The target was a DUF3861 family protein from Pseudomonadota, or possibly one domain of it: MREHRYRITLEHLATASEGQTLHEPIRFEAGNHDDLFGIIARLRGNGQFDSDTSAQLALGLKLFSEVMLKNRQHPLFEEIQPALRAFIMKLKSQGKPAAQ

The starting design was a 93-residue minibinder: QDLFDHAEEFDRVARRLEERADRYERDGDDEDAERLRRAARRLDSVAQDIMYYLFSMDPDGEDGEEGRRIMRYLERRVDEMAPVLPFARAALQ

Co-folded model of the target and the binder:
Amino acid sequence: MREHRYRITLEHLATASEGQTLHEPIRFEAGNHDDLFGIIARLRGNGQFDSDTSAQLALGLKLFSEVMLKNRQHPLFEEIQPALRAFIMKLKSQGKPAAQ
Amino acid sequence: QDLFDHAEEFDRVARRLEERADRYERDGDDEDAERLRRAARRLDSVAQDIMYYLFSMDPDGEDGEEGRRIMRYLERRVDEMAPVLPFARAALQ
Repeated sequence: MREHRYRITLEHLATASEGQTLHEPIRFEAGNHDDLFGIIARLRGNGQFDSDTSAQLALGLKLFSEVMLKNRQHPLFEEIQPALRAFIMKLKSQGKPAAQ
Repeated sequence: QDLFDHAEEFDRVARRLEERADRYERDGDDEDAERLRRAARRLDSVAQDIMYYLFSMDPDGEDGEEGRRIMRYLERRVDEMAPVLPFARAALQ
């Protein structure tokens, strides 16, 4: 199997509304063909977004796309695949040094 | 030919082969059904390799020696499907 394996923990730190109780953490495992830590570090290093936004963008994008790639035949993903490919290609080109 | 186009074609053909294999299995033609499913798995495997490459965000796989190595691998995998597609077309008529 050609994938990294991760355990992801989501902790609810604050509610949007007063009087609500924090949820218990959610934990789940996910595989991904990319090194997510490397992607996060590179997006943080490119300076386009702050540190947390970079991590959120990289993680959200790769978790979503991995589910899509493992379920390519599911009709839910049919319309989004070309657009997501184009987005990823654009994001990758922004991480490169400018060409002369 | 665009790698994305190859992956889409392979996915379409693999799906049709699996549907036809289900019909052979219902008719008791288990050997023919397995031949179709084996071809579908080969096409699916190549489509998956292509799609993982296209959606990869690993910068080392872009323009460097590793990227050229991956492209040669994918081109070889696509070329290996050259005899599978005529077989699938014949089986799906």

The site was largely helical, with nonpolar side chains set among charged ones. From the binder's second helix, F55 lay against target M68, L69, L84, R85 and I88, while D44, Q48 and M51 gathered around target R72. The following loop placed binder M57 among target I39, L61, K62, I88 and L91, and the first helix reached the site through F4 and D11. Nothing here was measured: the structures were predicted, and every binding outcome was inferred from them. Each step was compared with the template, the best design up to that point.

The first step combined E18->R, D49->G and M57->L and was predicted to be neutral, so the starting design remained the template. Leucine kept the backbone hydrogen bond to target D34 and the packing against I39, K62 and I88, though it no longer reached L61 or L91. Binder R18 formed a hydrogen bond to target Q73, while position 49 made no lasting contact in either form.

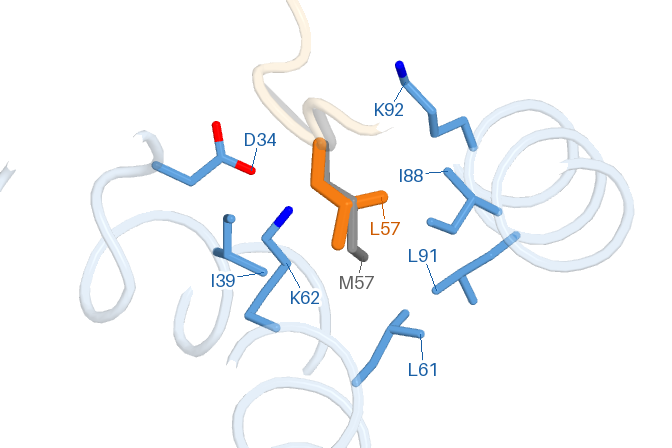
Binder M57->L, with the old side chain in gray, the new one in orange, and target residues including I39, L61, K62 and I88 in blue. Only one of the repeated predictions is pictured each time, with dashes for its possible hydrogen bonds; a bond that most other predictions lack is treated as absent in the text.

With R15->E, D58->Y and D63->P, predicted affinity fell. In the template, binder D63 formed a salt bridge with target K96, whereas R15 and D58 only grazed the target. Proline cannot supply that charge, but the variant could not be placed reliably, and the loss could not be assigned to one edit.

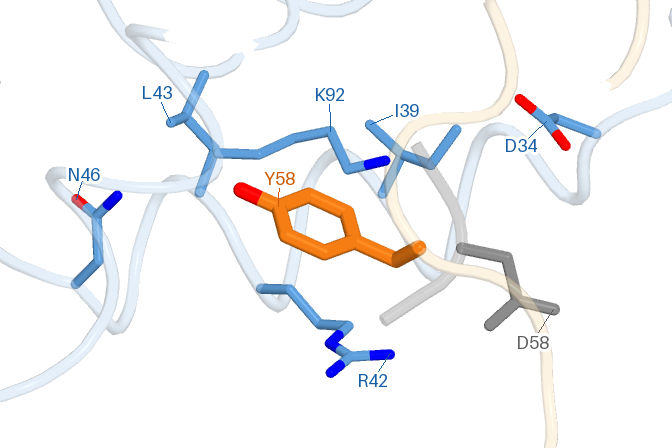
Binder D58->Y, shown with target D34, I39, R42 and K92.

The pair R15->I and F55->I was predicted to be strongly deleterious. No dependable complex emerged. Binder R15 had been peripheral, but F55 had combined broad nonpolar packing with a backbone hydrogen bond to target K62. Replacing its flat ring with a shorter, beta-branched side chain was therefore the likelier cause.

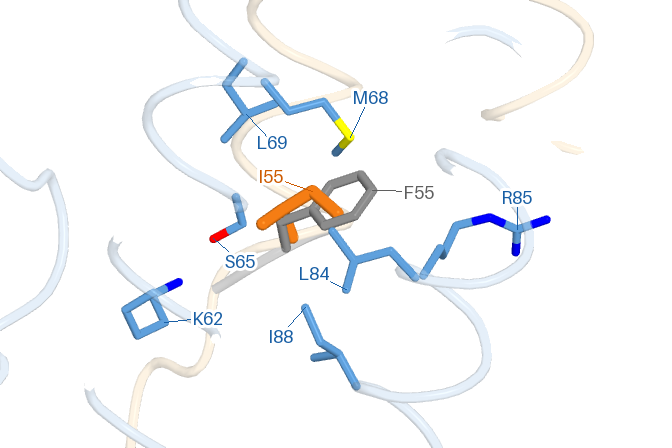
Binder F55->I among target M68, L69, L84, R85 and I88.

A variant carrying F4->Q and Q48->Y came out behind in the prediction. Binder F4 had rested on target R85, and binder Q48 had hydrogen-bonded to target R72 and the backbone of L69. Either edit might have disturbed the fit, but the new arrangement was too uncertain to tell.

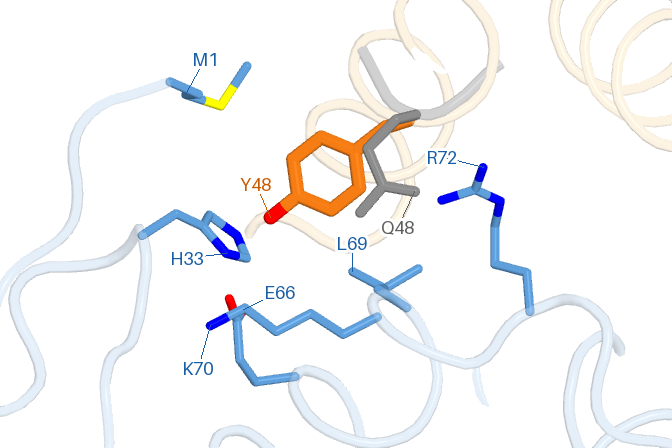
Binder Q48->Y near target E66, L69, K70 and R72.

Together, D44->V, D49->P and S56->L were predicted to be harmless, though they offered no gain and were not kept. Valine gave up the salt bridge to target R72. Leucine exchanged a hydrogen bond to target D34 for packing on H33, and binder F4 gained contact with target Q81 and P82. The added packing may have offset the polar losses, even with a proline in the second helix.

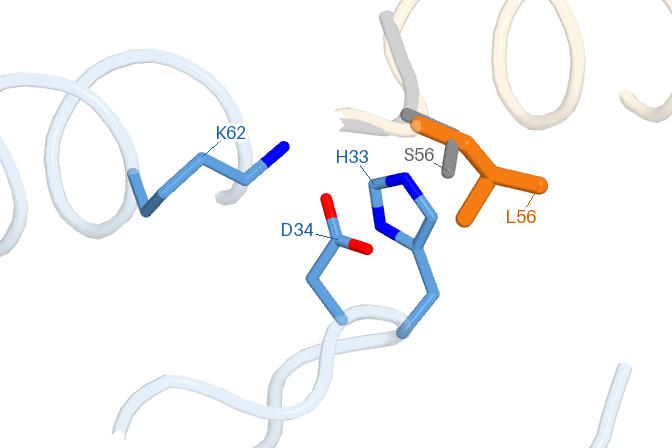
Binder S56->L beside target H33, D34 and K62.

Predicted affinity held level with A47->S and M57->L. The serine hydroxyl turned a glancing contact with target R72 into a hydrogen bond, while binder D11 and D44 lost their salt bridges to that arginine. Leucine again occupied the methionine's place, this time reaching target L61 and L91, which suggested that the patch could accept either aliphatic shape.

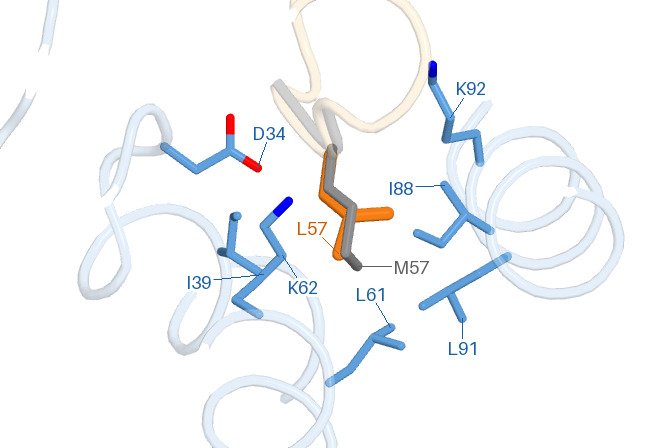
Binder M57->L amid target I39, L61, K62, L91 and K92.

On its own, F55->V made predicted affinity fall steeply. The ring had spanned target M68, L69, L84 and I88, and with valine there was no convincing bound arrangement. Nonpolar character alone was evidently insufficient. Valine has little reach, and its branch next to the backbone is also poorly suited to a helix.

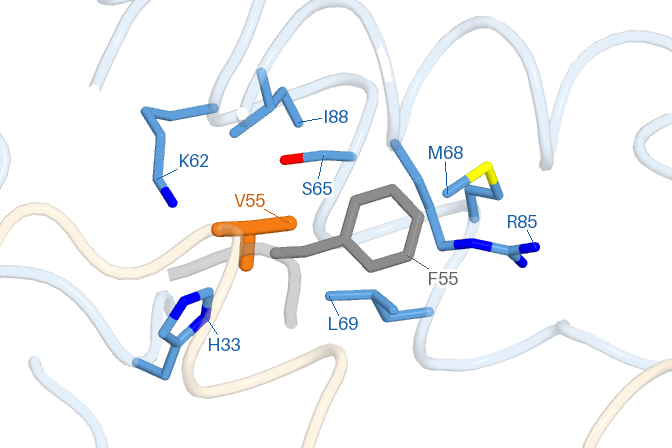
Binder F55->V with target M68, L69, R85 and I88.

The edit M51->L was predicted to be neutral. Leucine lay against target L69 and R72 just as methionine had. A nonpolar side chain of about this size appeared sufficient to cover a leucine and the stem of an arginine, with no special need for sulfur.

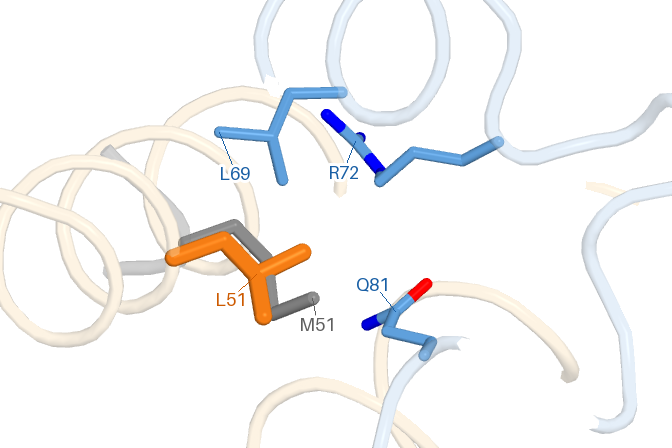
Binder M51->L alongside target L69, R72 and Q81.

Predicted affinity decreased when F4->R, R15->V and S56->N were introduced together. The first edit put a positive charge where the binder had packed on target R85, and the third altered the side chain that hydrogen-bonded to target D34. Charge repulsion was a plausible contributor, but no trustworthy geometry was available to check it.

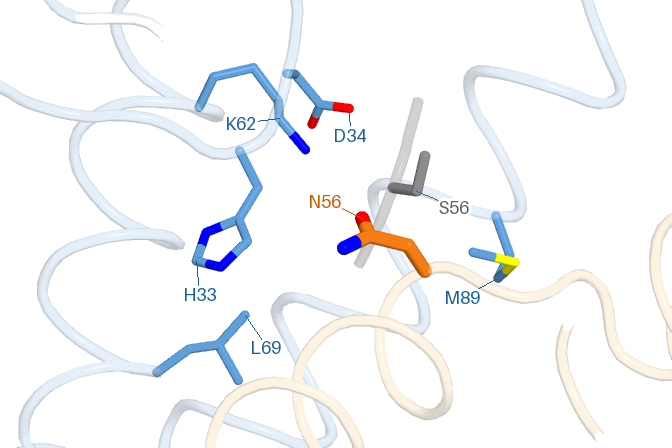
Binder S56->N, drawn with target H33, D34 and K62.

The combination of D49->Y and S56->Y was predicted to be harmful. Binder D49 had no steady partner, whereas S56 sat between target D34 and K92. Since leucine had been tolerated at 56, a rigid ring may have exceeded the available room, although the complex was poorly defined and the two edits were not separated.

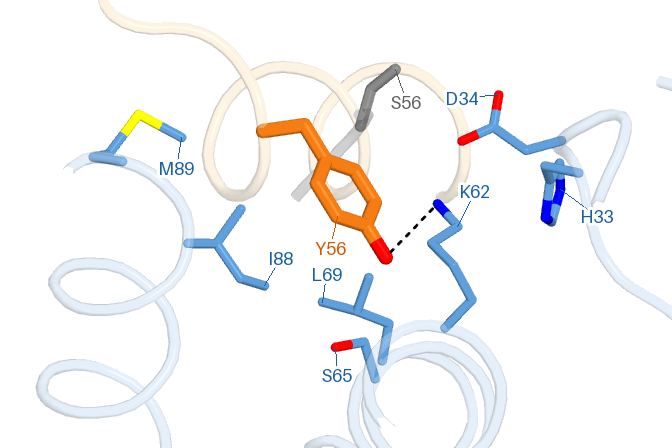
Binder S56->Y in the vicinity of target H33, D34, K62 and L69.

The set F4->W, Y52->T and F55->Q came out level in the prediction, leaving the template unchanged. Tryptophan retained the packing on target R85, and threonine touched target M1, H33 and L69 without the tyrosine's hydrogen bonds. Glutamine kept the backbone bond to target K62 but lost the ring's packing. The contacts did not explain why this cost so little. An unbranched beta carbon may have suited position 55 better than that of valine or isoleucine, or the accompanying edits may have compensated.

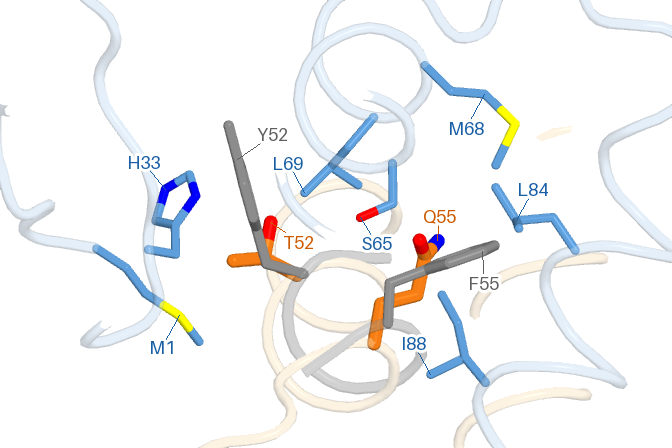
Binder F55->Q and Y52->T with target M1, H33, M68, L69 and I88.

After A47->G, predicted affinity was essentially unchanged. Both residues merely brushed target R72, so the alanine methyl group seemed to contribute little to recognition.

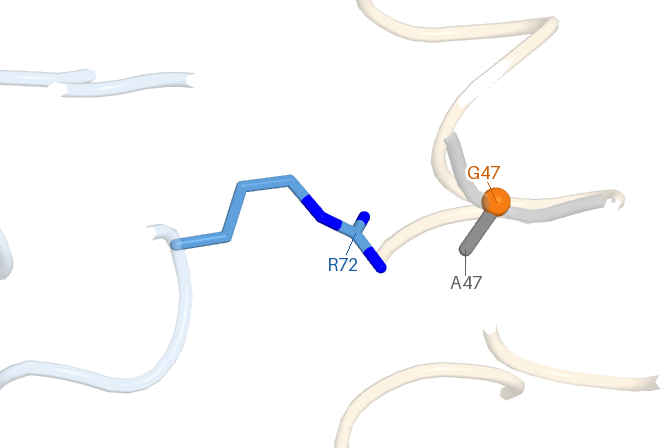
Binder A47->G next to target R72.

The single edit R15->L was predicted to be harmless. Leucine settled against target Q73, which arginine had scarcely reached, but this added packing at the rim brought no evident advantage and the edit was not retained.

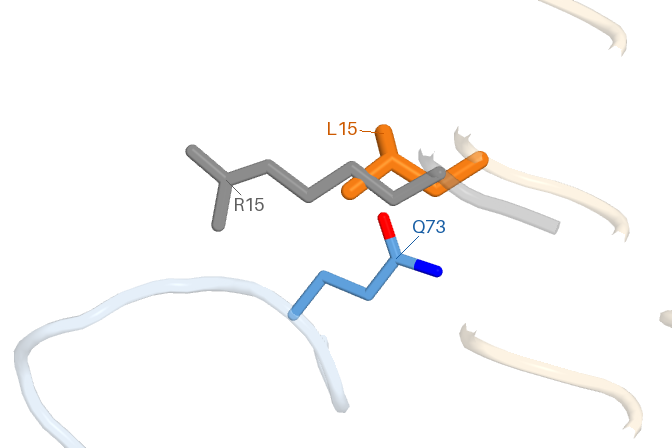
Binder R15->L opposite target Q73.

Pairing Q48->Y with E62->Y was predicted to be deleterious. The edits removed the amide that bonded to target L69 and R72 and the carboxylate that paired with target K96, and the binder's placement became uncertain. Tyrosine at 48 had now appeared in two unfavorable variants, which cast suspicion on it without isolating its effect.

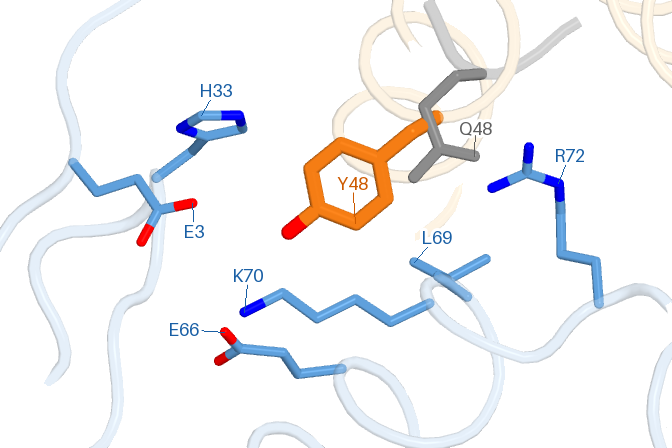
Binder Q48->Y, shown with target H33, E66, L69 and R72.

With Q48->K alone, predicted affinity rose, and this variant became the template. Lysine lost the glutamine's hydrogen bonds and only skimmed target R72, so the local contacts did not account for the gain. Elsewhere, binder F4 gained packing on target Q81 and P82, and binder D11 on target R72, while binder M51, Y52 and P59 gave up some contact. A small shift favoring the first helix was one possible explanation.

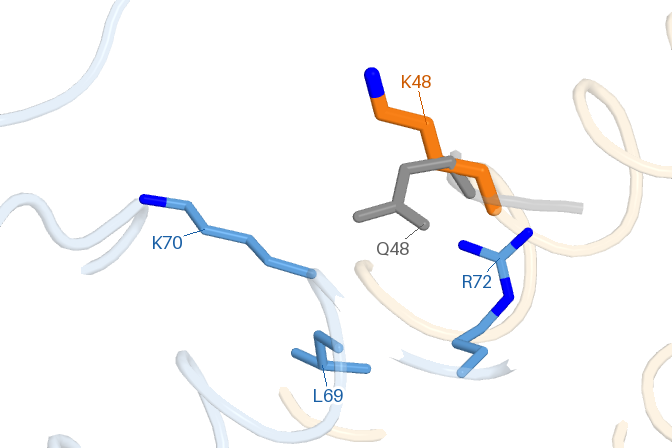
Binder Q48->K beside target L69, K70 and R72.

On the K48 template, Y52->R with G64->S came out far behind in the prediction. Tyrosine had packed against target H33 and L69, whereas arginine made only faint contact with target L69 and K70. Binder position 64 had no stable contact before or after. Lost packing and a positive charge near target K70 were the likelier causes, consistent with the earlier tolerance of threonine, which was uncharged and preserved that packing.

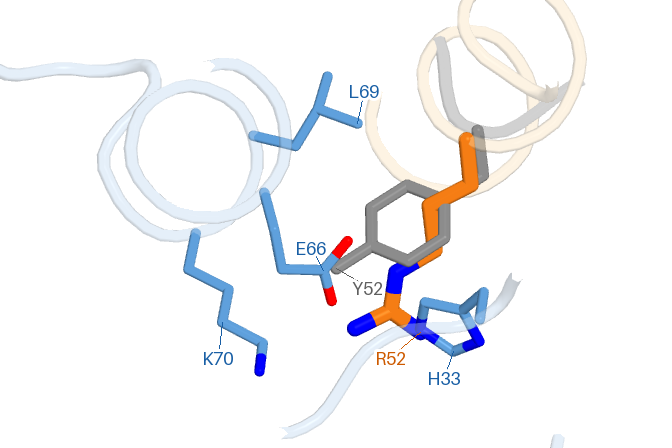
Binder Y52->R near target H33, E66, L69 and K70.

The edit F55->M lowered predicted affinity. Methionine preserved the backbone bond to target K62 and the packing on L69, L84, R85 and I88, but no longer engaged M68. A flexible chain seemed to replace the ring only partly. The penalty was milder than those seen with valine and isoleucine on the earlier template, in keeping with an added cost of beta-branching.

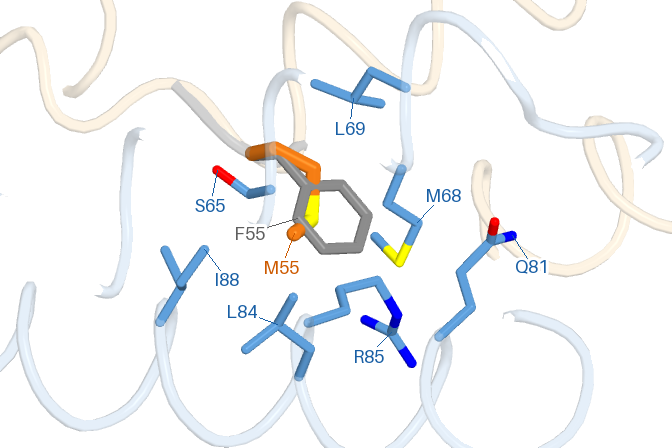
Binder F55->M among target M68, L69, L84, R85 and I88.

Made together, E8->R and P59->Y were predicted to be beneficial, and both joined K48 in the template. Binder E8 had hardly touched target P82, but the longer arginine packed on it and hydrogen-bonded to target Q81 and the backbone of E78. In the binder loop, tyrosine lay against target R42 and K92, whose long side chains offer surface to a ring, where proline had only grazed R42. Either edit, or both, could have supplied the gain.

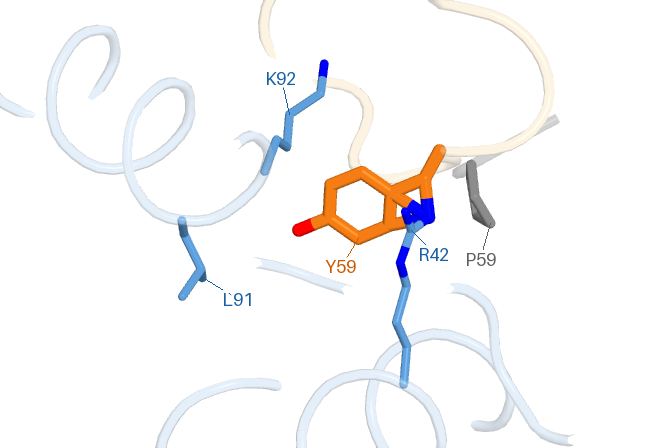
Binder P59->Y with target R42, L91 and K92.

Predicted affinity increased with A14->V, E18->R and Y59->N, and all three were carried forward. Valine packed on target Q73, which alanine had barely reached, and binder R18 came into light contact with it. Binder D11 and D44 also made new hydrogen bonds to that glutamine. Asparagine replaced the tyrosine's packing with a hydrogen bond to target K92. A closer fit around target Q73 may have helped, although the individual contributions were unresolved.

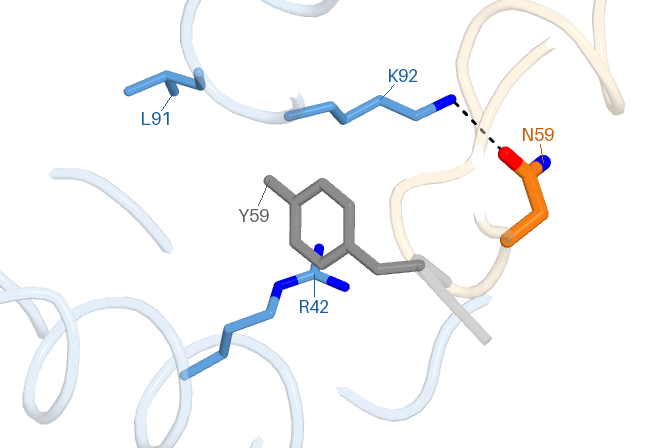
Binder Y59->N alongside target R42, L91 and K92.

This variant was the best overall, and came out far ahead of the starting design in the prediction: QDLFDHAREFDRVVRRLRERADRYERDGDDEDAERLRRAARRLDSVAKDIMYYLFSMDNDGEDGEEGRRIMRYLERRVDEMAPVLPFARAALQ

It differed from the start by E8->R, A14->V, E18->R, Q48->K and P59->N, and its interface was modelled with confidence.

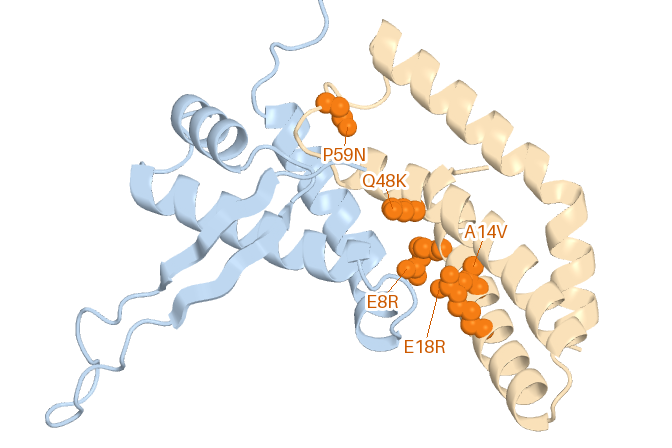
The whole final complex, with the target in pale blue, the binder in pale orange and the side chains that differ from the start as orange spheres.

The predictions favored a binder that covered the target's nonpolar center with three side chains. Phenylalanine was preferred at 55, over target M68, L69, L84 and I88, although glutamine was tolerated in one combination. Methionine or leucine served at 57, against target I39 and K62. Position 52 was best left uncharged and able to pack on target H33 and L69. Beside this center, target R72 was met by methionine or leucine at binder position 51 and by acids at 11 and 44, though their salt bridges could be traded for other contacts. Lysine at 48 was the only edit predicted to help in isolation.

At the edges, the favored combinations supplied a long hydrogen-bond donor at binder position 8 for target E78 and Q81, a small nonpolar group at 14 and arginine at 18 near target Q73, and a residue at 59 able to engage target K92. The predictions argued most clearly against beta-branched residues at 55, and less strongly against methionine there. Arginine at 52, tyrosine at 48 or 56, polar replacements for the aromatic residue at 4, and removal of the loop acids facing target K96 were also disfavored, with the reservation that each was tried only alongside other edits.